Mutations in a nanobody designed against quinol monooxygenase YgiN

Target, bacterial YgiN: MKLLFLTLATTVLLMTSAAAEAPYRHVVFFKFKDTATPEQVQTIEKAFIELAKKIDTVEAFEWGTNVSPENLNDGFTHCFFVTFANKAGLETYLPHPSHQSFVAQLKPILDKVCVLDYVAK

Starting nanobody, numbered sequentially like the target: QVQLQESGGGLVQPGGSLRLSCAASGSTFSAYNLGWYRQDPGKGRELVALILTSGRTYYAGSVKGRFTISRDNAKNTVYLEMSSLKPEDTAVYYCNAFLDGSLRLDYDFWGQGTQVTVSS

Folding the sequences together gives this model.
Amino acid sequence: MKLLFLTLATTVLLMTSAAAEAPYRHVVFFKFKDTATPEQVQTIEKAFIELAKKIDTVEAFEWGTNVSPENLNDGFTHCFFVTFANKAGLETYLPHPSHQSFVAQLKPILDKVCVLDYVAK
Amino acid sequence: QVQLQESGGGLVQPGGSLRLSCAASGSTFSAYNLGWYRQDPGKGRELVALILTSGRTYYAGSVKGRFTISRDNAKNTVYLEMSSLKPEDTAVYYCNAFLDGSLRLDYDFWGQGTQVTVSS
């Protein structure tokens, strides 16, 4: 009886760890238009930071600018790394009014975007 | 696909008012978020006012309380009511339509712009 409870507790712990949803990663790269000023770019950087705070399904947020010496960035300068608990988090994020307002601010100075979404392996 | 045509720009004294209109043609106008942008020479366009498909609105801090965006889906038209105009409001104003928070450029449509000049 005590040995069975220990085995069950170990199995439940492993199963709950294995059953935990892998994070959903939303990785966004920006290339800004040549006409975008540093001030306009900085405004978008700040707006994205605030956006990440306003949407409850955002579990983690990190960003930075390219410092790679390899020159393989294809003109992309910015990476924004948004983490959700699962795909439902992204599905709340994309139509959210704050995200729509952010897109409206971003669009006029954006040359191109690259998005990679993945579930952590 | 949406085609946009702005009107209502012009010369106005400080403290004056203007109404900008943007007529849309094409299908599914009610499915688009609508915005008014403005552009100073040598800069990129900036968002002035936004109205979502839900009717929810957003304004730039510099125009809040002075400008009002509205939409009339029956007439396929978006408006910008501009009051208490300042010289700083001088710009080319652009109408924009885009889908559902998307960065897809093939669903991002712009008008040709209308000049607003606020001058004593």

All structures and binding effects described here are computed estimates that only experiment could confirm.

(1) The variant p.Phe98Val/p.Asp100Phe alters CDR3 of the starting nanobody, where Phe98 lies against target Val103, Ala104 and Lys107, and Asp100 hydrogen-bonds to target Gln100. Predicted affinity after these mutations is greatly reduced. No reliable binding mode emerges, so the effects of shrinking one side chain and making the other hydrophobic cannot be separated. The starting sequence remains the working design.

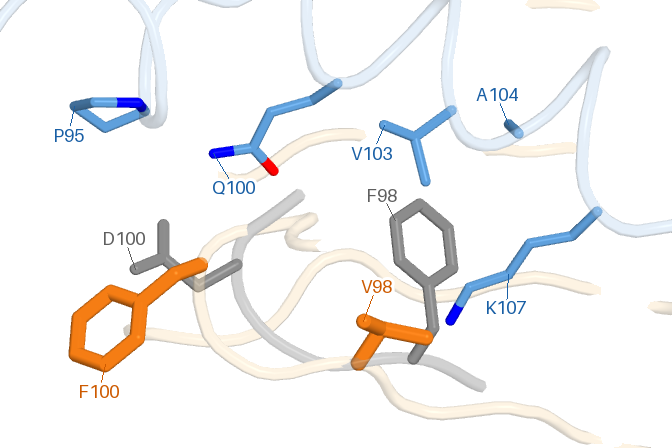
Close-up of p.Phe98Val/p.Asp100Phe with target Gln100, Val103, Ala104 and Lys107, showing old side chains in gray, new ones in orange and target residues in blue. Here and below, any dashes link polar atoms that lie close in one sampled model; the text counts only contacts that most of the models share.

(2) In p.Phe98Trp/p.Gly101Ser, the same phenylalanine is enlarged, and a side chain is added at CDR3 Gly101, which only grazes target Leu94, His99, Gln100 and Val103. With these introduced, computed affinity falls sharply. The placement is again uncertain, leaving no contacts to explain the loss, and the pair is discarded.

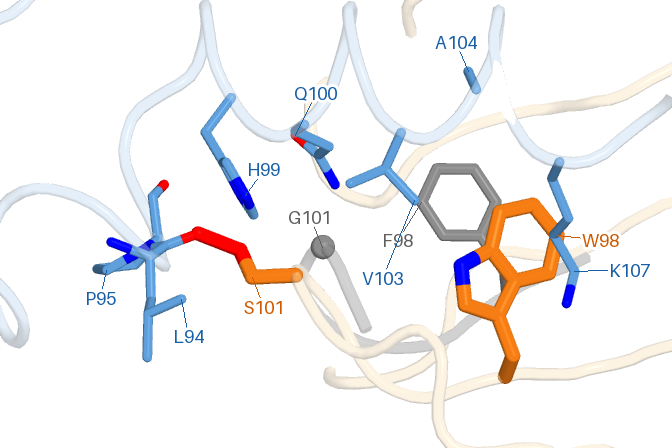
The p.Phe98Trp/p.Gly101Ser sites with target Leu94, His99, Gln100, Val103, Ala104 and Lys107.

(3) The variant p.Arg56Glu/p.Gly101Pro reverses the charge of CDR2 Arg56, which rests on target Pro97, and replaces the lightly contacting Gly101. The nanobody is predicted to grip the target more tightly than before. Glu56 keeps the Pro97 contact, and the Pro101 backbone hydrogen-bonds to target His99. Binder Leu103 gains target Phe30 and binder Leu105 gains target Lys107, although the hydrogen bond from binder Asp100 disappears. Proline may stiffen the loop in a useful shape, but neither mutation is tested alone. Both enter the working design.

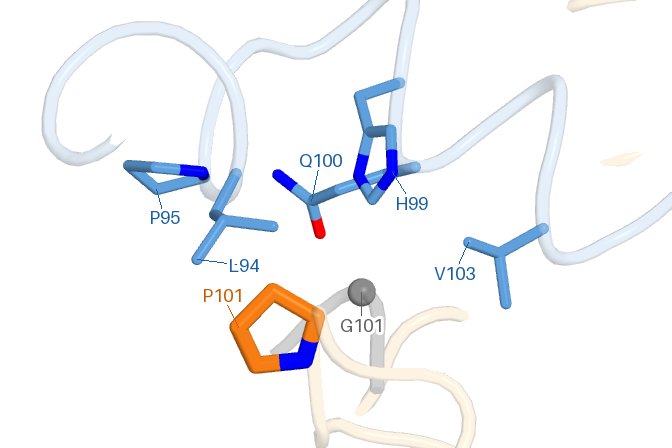
The p.Gly101Pro site with target Leu94, Pro95, His99, Gln100 and Val103.

(4) Next, p.Leu52Gln/p.Leu105Val replaces CDR2 Leu52, which touches target Pro97, and CDR3 Leu105, which touches target Lys107. The pair seems to hurt predicted binding and is set aside. Gln52 contacts target Pro97 and Gln100 and hydrogen-bonds to the Pro97 backbone, but Val105 makes no lasting contact and binder Leu103 leaves target Phe30. The lost CDR3 packing may outweigh the new polar bond.

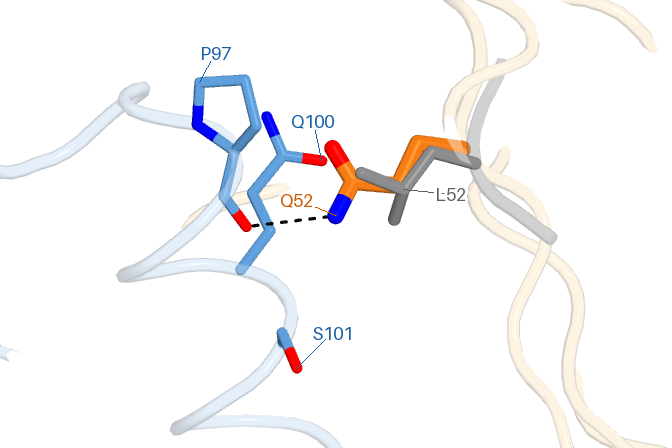
The p.Leu52Gln site with target Pro97, Gln100 and Ser101.

(5) Both residues changed in p.Asn96Phe/p.Leu105Pro lie in CDR3 and meet target Lys107, Asn96 through a hydrogen bond and Leu105 through packing. The modelled affinity trails that of the working design, which is retained. Phe96 leans on the lysine without hydrogen bonding, Pro105 disengages, and binder Leu103 loses target Phe30. New contacts from binder Phe98, Asp100 and Ser102 apparently do not compensate. As with valine, a shorter reach at position 105 may contribute.

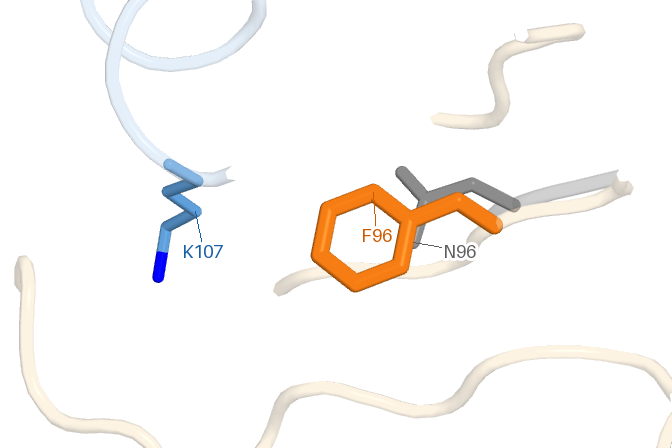
The p.Asn96Phe site beside target Lys107.

(6) The variant p.Leu52Trp/p.Leu103Tyr puts aromatic rings in place of Leu52, on target Pro97, and CDR3 Leu103, which sits among target Phe30, Val103, Leu106 and Val113. Predicted affinity is much reduced, and the variant is dropped. The complex cannot be modelled with confidence, so crowding by either ring is only a conjecture.

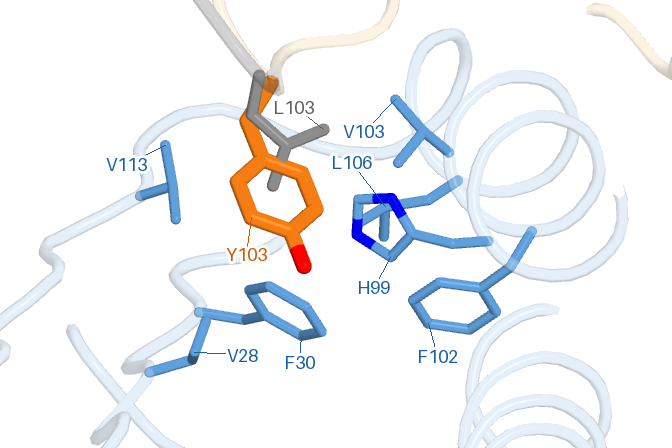
The p.Leu103Tyr site with target Val28, Phe30, Phe102, Val103, Leu106 and Val113.

(7) In p.Asn33Tyr/p.Pro101Tyr, tyrosines replace CDR1 Asn33, which hydrogen-bonds to target Gln100, and Pro101, whose backbone bonds to target His99. With these introduced, computed affinity drops steeply, so neither is kept. Tyr33 touches target Gln100 and Tyr101 spreads over target Leu94, Pro95 and Gln100, but both hydrogen bonds vanish, as does the contact between binder Leu103 and target Phe30. Added aromatic surface seems a poor substitute for the original polar geometry.

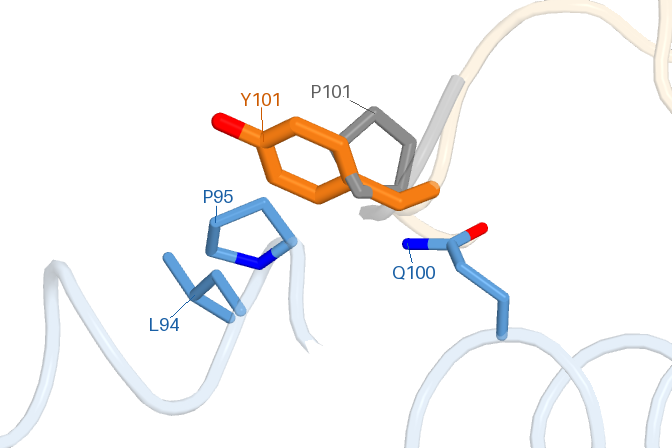
The p.Pro101Tyr site with target Leu94, Pro95 and Gln100.

(8) The variant p.Glu56Trp/p.Pro101His revisits Glu56, on target Pro97, and Pro101, bonded to target His99. The nanobody is expected to hold the target more loosely than the working design does, and the pair is rejected. Trp56 covers target Pro97 and Ser101, while His101 touches target Leu94 without the backbone bond. Binder Leu105 also slips off target Lys107, consistent with a loop that shifts when its proline is removed.

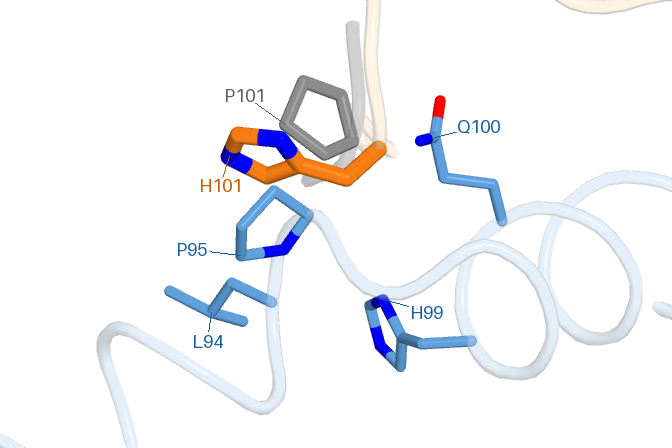
The p.Pro101His site with target Leu94, Pro95, His99 and Gln100.

(9) In CDR3, p.Phe98Asn/p.Tyr107Asp replaces Phe98, now against target Ala104 and Lys107, and Tyr107, which has no stable target contact. The pair appears to help predicted binding greatly and joins the working design. Asn98 only brushes target Lys107, but Asp107 forms a salt bridge with it, and the backbones of binder Ser102 and Arg104 hydrogen-bond to it. Binder Pro101 gains target Gln100, while binder Asn96 loses its bond to the lysine and binder Asp108 its packing there. Surrounding the positive charge with oxygen atoms plausibly explains the gain, and the smaller residue 98 may make room, though the mutations are not separated.

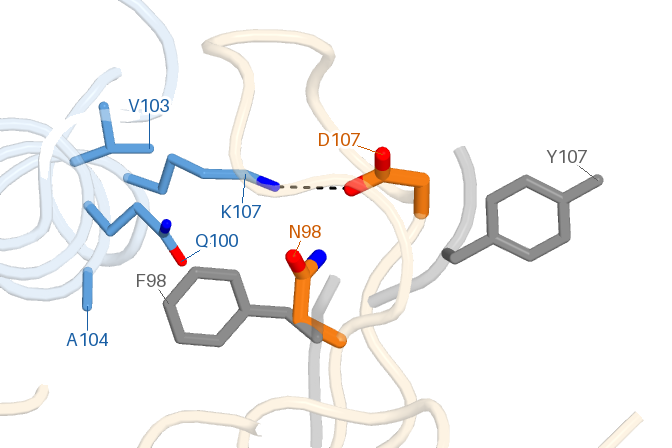
The p.Phe98Asn/p.Tyr107Asp sites with target Gln100, Val103, Ala104 and Lys107.

(10) The variant p.Pro101Asn/p.Leu103Val changes Pro101, on target Gln100, and Leu103, on target Val103, Leu106 and Val113. Its computed affinity falls short of the new working design's, so it is not adopted. Asn101 preserves the Gln100 contact, but the binder's new valine no longer reaches target Leu106. Poorer filling of this hydrophobic patch, a more flexible loop, or both could be responsible.

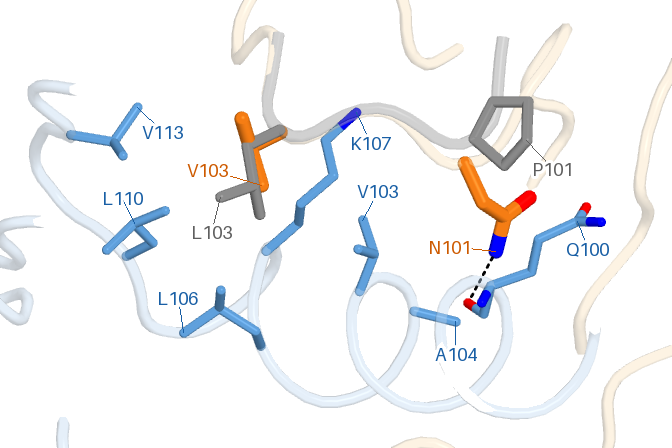
The p.Pro101Asn/p.Leu103Val sites with target Gln100, Val103, Leu106 and Val113.

(11) In p.Arg104Lys/p.Asp107Val, both original CDR3 residues engage target Lys107, Arg104 through its backbone and Asp107 through a salt bridge. Predicted affinity is reduced, and the working design stands. Lys104 retains the backbone bond, whereas Val107 scarcely meets the target lysine. Loss of the charge pair is the likelier cause, despite a new contact between framework Arg45 and target Pro108.

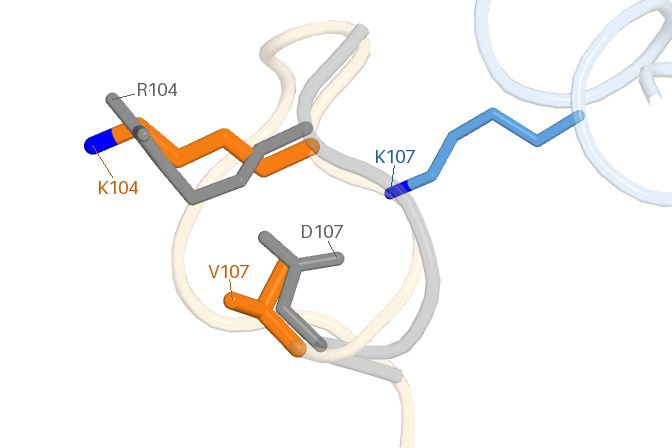
The p.Arg104Lys/p.Asp107Val sites around target Lys107.

(12) The variant p.Leu52Val/p.Leu103Phe shortens Leu52, on target Pro97 and Gln100, and enlarges Leu103 in its hydrophobic patch. With these introduced, modelled affinity falls markedly, and both are discarded. Phe103 keeps the leucine's partners and adds target Val28, Phe30 and Val115, while Val52 loses Pro97. Framework Tyr37, Lys43 and Gly44 lose contacts with target Ala104, Thr37 and Thr35, respectively. The ring may gain local packing at the cost of displacing the rest of the nanobody.

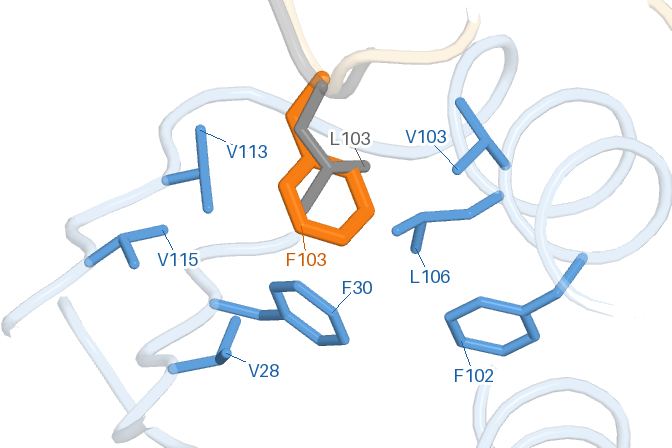
The p.Leu103Phe site with target Val28, Phe30, Val103, Leu106, Val113 and Val115.

(13) Next, p.Tyr58Trp/p.Asp108Glu alters CDR2 Tyr58, which lies on target Ser101 and Gln105 and hydrogen-bonds to the latter, and CDR3 Asp108, which pairs with target Lys107. The predicted grip is looser than that of the working design, which stays unchanged. Trp58 preserves the packing but not the hydrogen bond, Glu108 loses the salt bridge, and binder Leu105 leaves target Leu110. Even these conservative changes appear to misplace the polar groups.

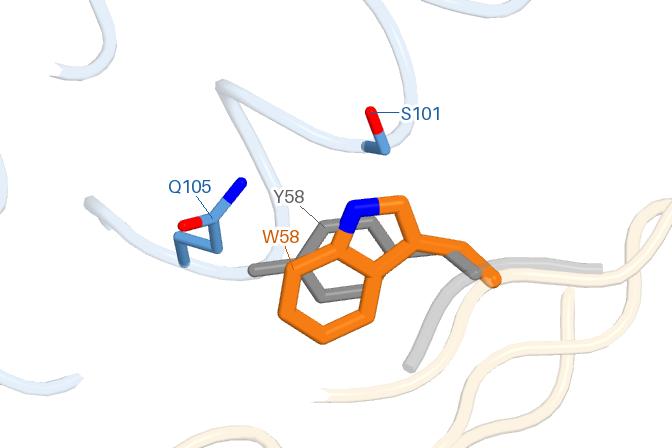
The p.Tyr58Trp site with target Ser101 and Gln105.

(14) The variant p.Leu50Ser/p.Leu103Arg replaces CDR2 Leu50, on target Ser101 and Ala104, and Leu103, on target Val103, Leu106 and Val113. The pair seems to hurt computed binding severely and is rejected. Ser50 makes only slight contact, Arg103 finds no stable partner, and binder Ser102 and Asp107 lose their bonds to target Lys107. A charged side chain probably cannot settle in the nonpolar patch, and serine offers little packing surface.

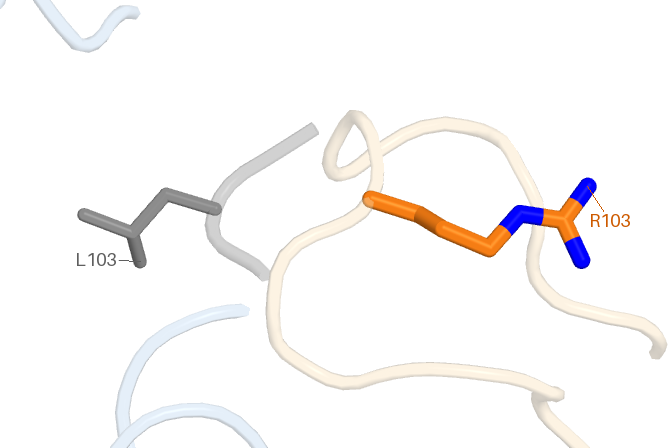
The p.Leu103Arg site with the old binder superimposed on the new pose, where no target residue is near enough to be drawn.

(15) In p.Arg104Ser/p.Asp108Glu, the original residues both meet target Lys107, through a backbone bond and a salt bridge respectively. Expected affinity lies far below that of the working design, so neither mutation is kept. Ser104 maintains the backbone bond, but Glu108 and binder Asp107 both lose their salt bridges, and binder Leu105 again leaves target Leu110. Glutamate seems ill suited to position 108, and the arginine side chain may help support the loop, although the contacts do not establish this.

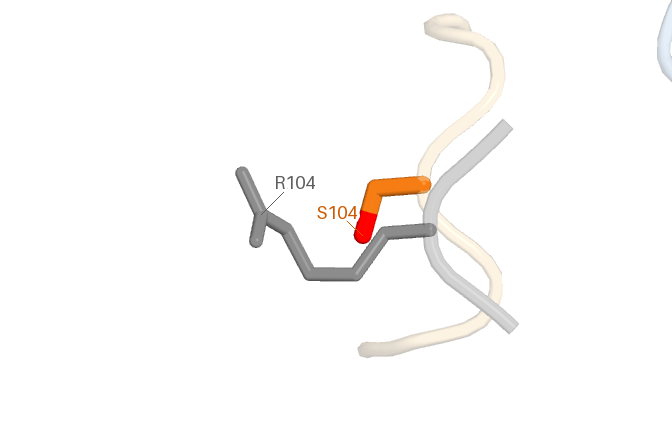
The p.Arg104Ser site, with no target residue close enough to be shown.

The best design is that of variant 9, carrying p.Arg56Glu/p.Phe98Asn/p.Gly101Pro/p.Tyr107Asp. It has a confidently modelled interface and is predicted to bind far better than the starting nanobody.

Final sequence: QVQLQESGGGLVQPGGSLRLSCAASGSTFSAYNLGWYRQDPGKGRELVALILTSGETYYAGSVKGRFTISRDNAKNTVYLEMSSLKPEDTAVYYCNANLDPSLRLDDDFWGQGTQVTVSS

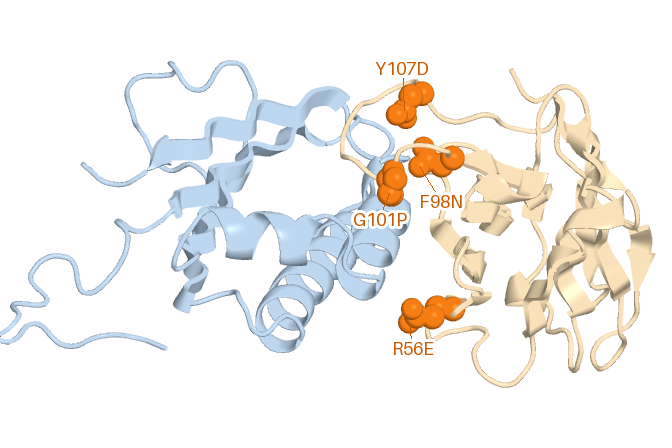
The whole final complex, with the target in pale blue, the binder in pale orange and side chains that differ from the start as orange spheres.

Because every variant combines mutations, preferences at single positions remain inferences. The predictions favor a CDR3 that surrounds target Lys107 with aspartates at binder positions 107 and 108 and the backbones of Ser102 and Arg104. They also favor proline at binder position 101 and leucine at 103, the latter against target Val103, Leu106 and Val113. An aromatic residue at binder position 98 is dispensable, at least alongside Asp107.

Along the target helix from Pro97 to Gln105, the favored design packs with Leu47, Leu50 and Leu52 and forms hydrogen bonds through Asn33, Tyr37 and Tyr58, while framework Lys43 and Gly44 meet target Thr37 and Thr35. The predictions argue against smaller, aromatic or charged replacements for binder Leu103, shortening Leu105, removing Pro101 or the charge of Asp107, lengthening Asp108, and trading hydrogen bonds for aromatic bulk.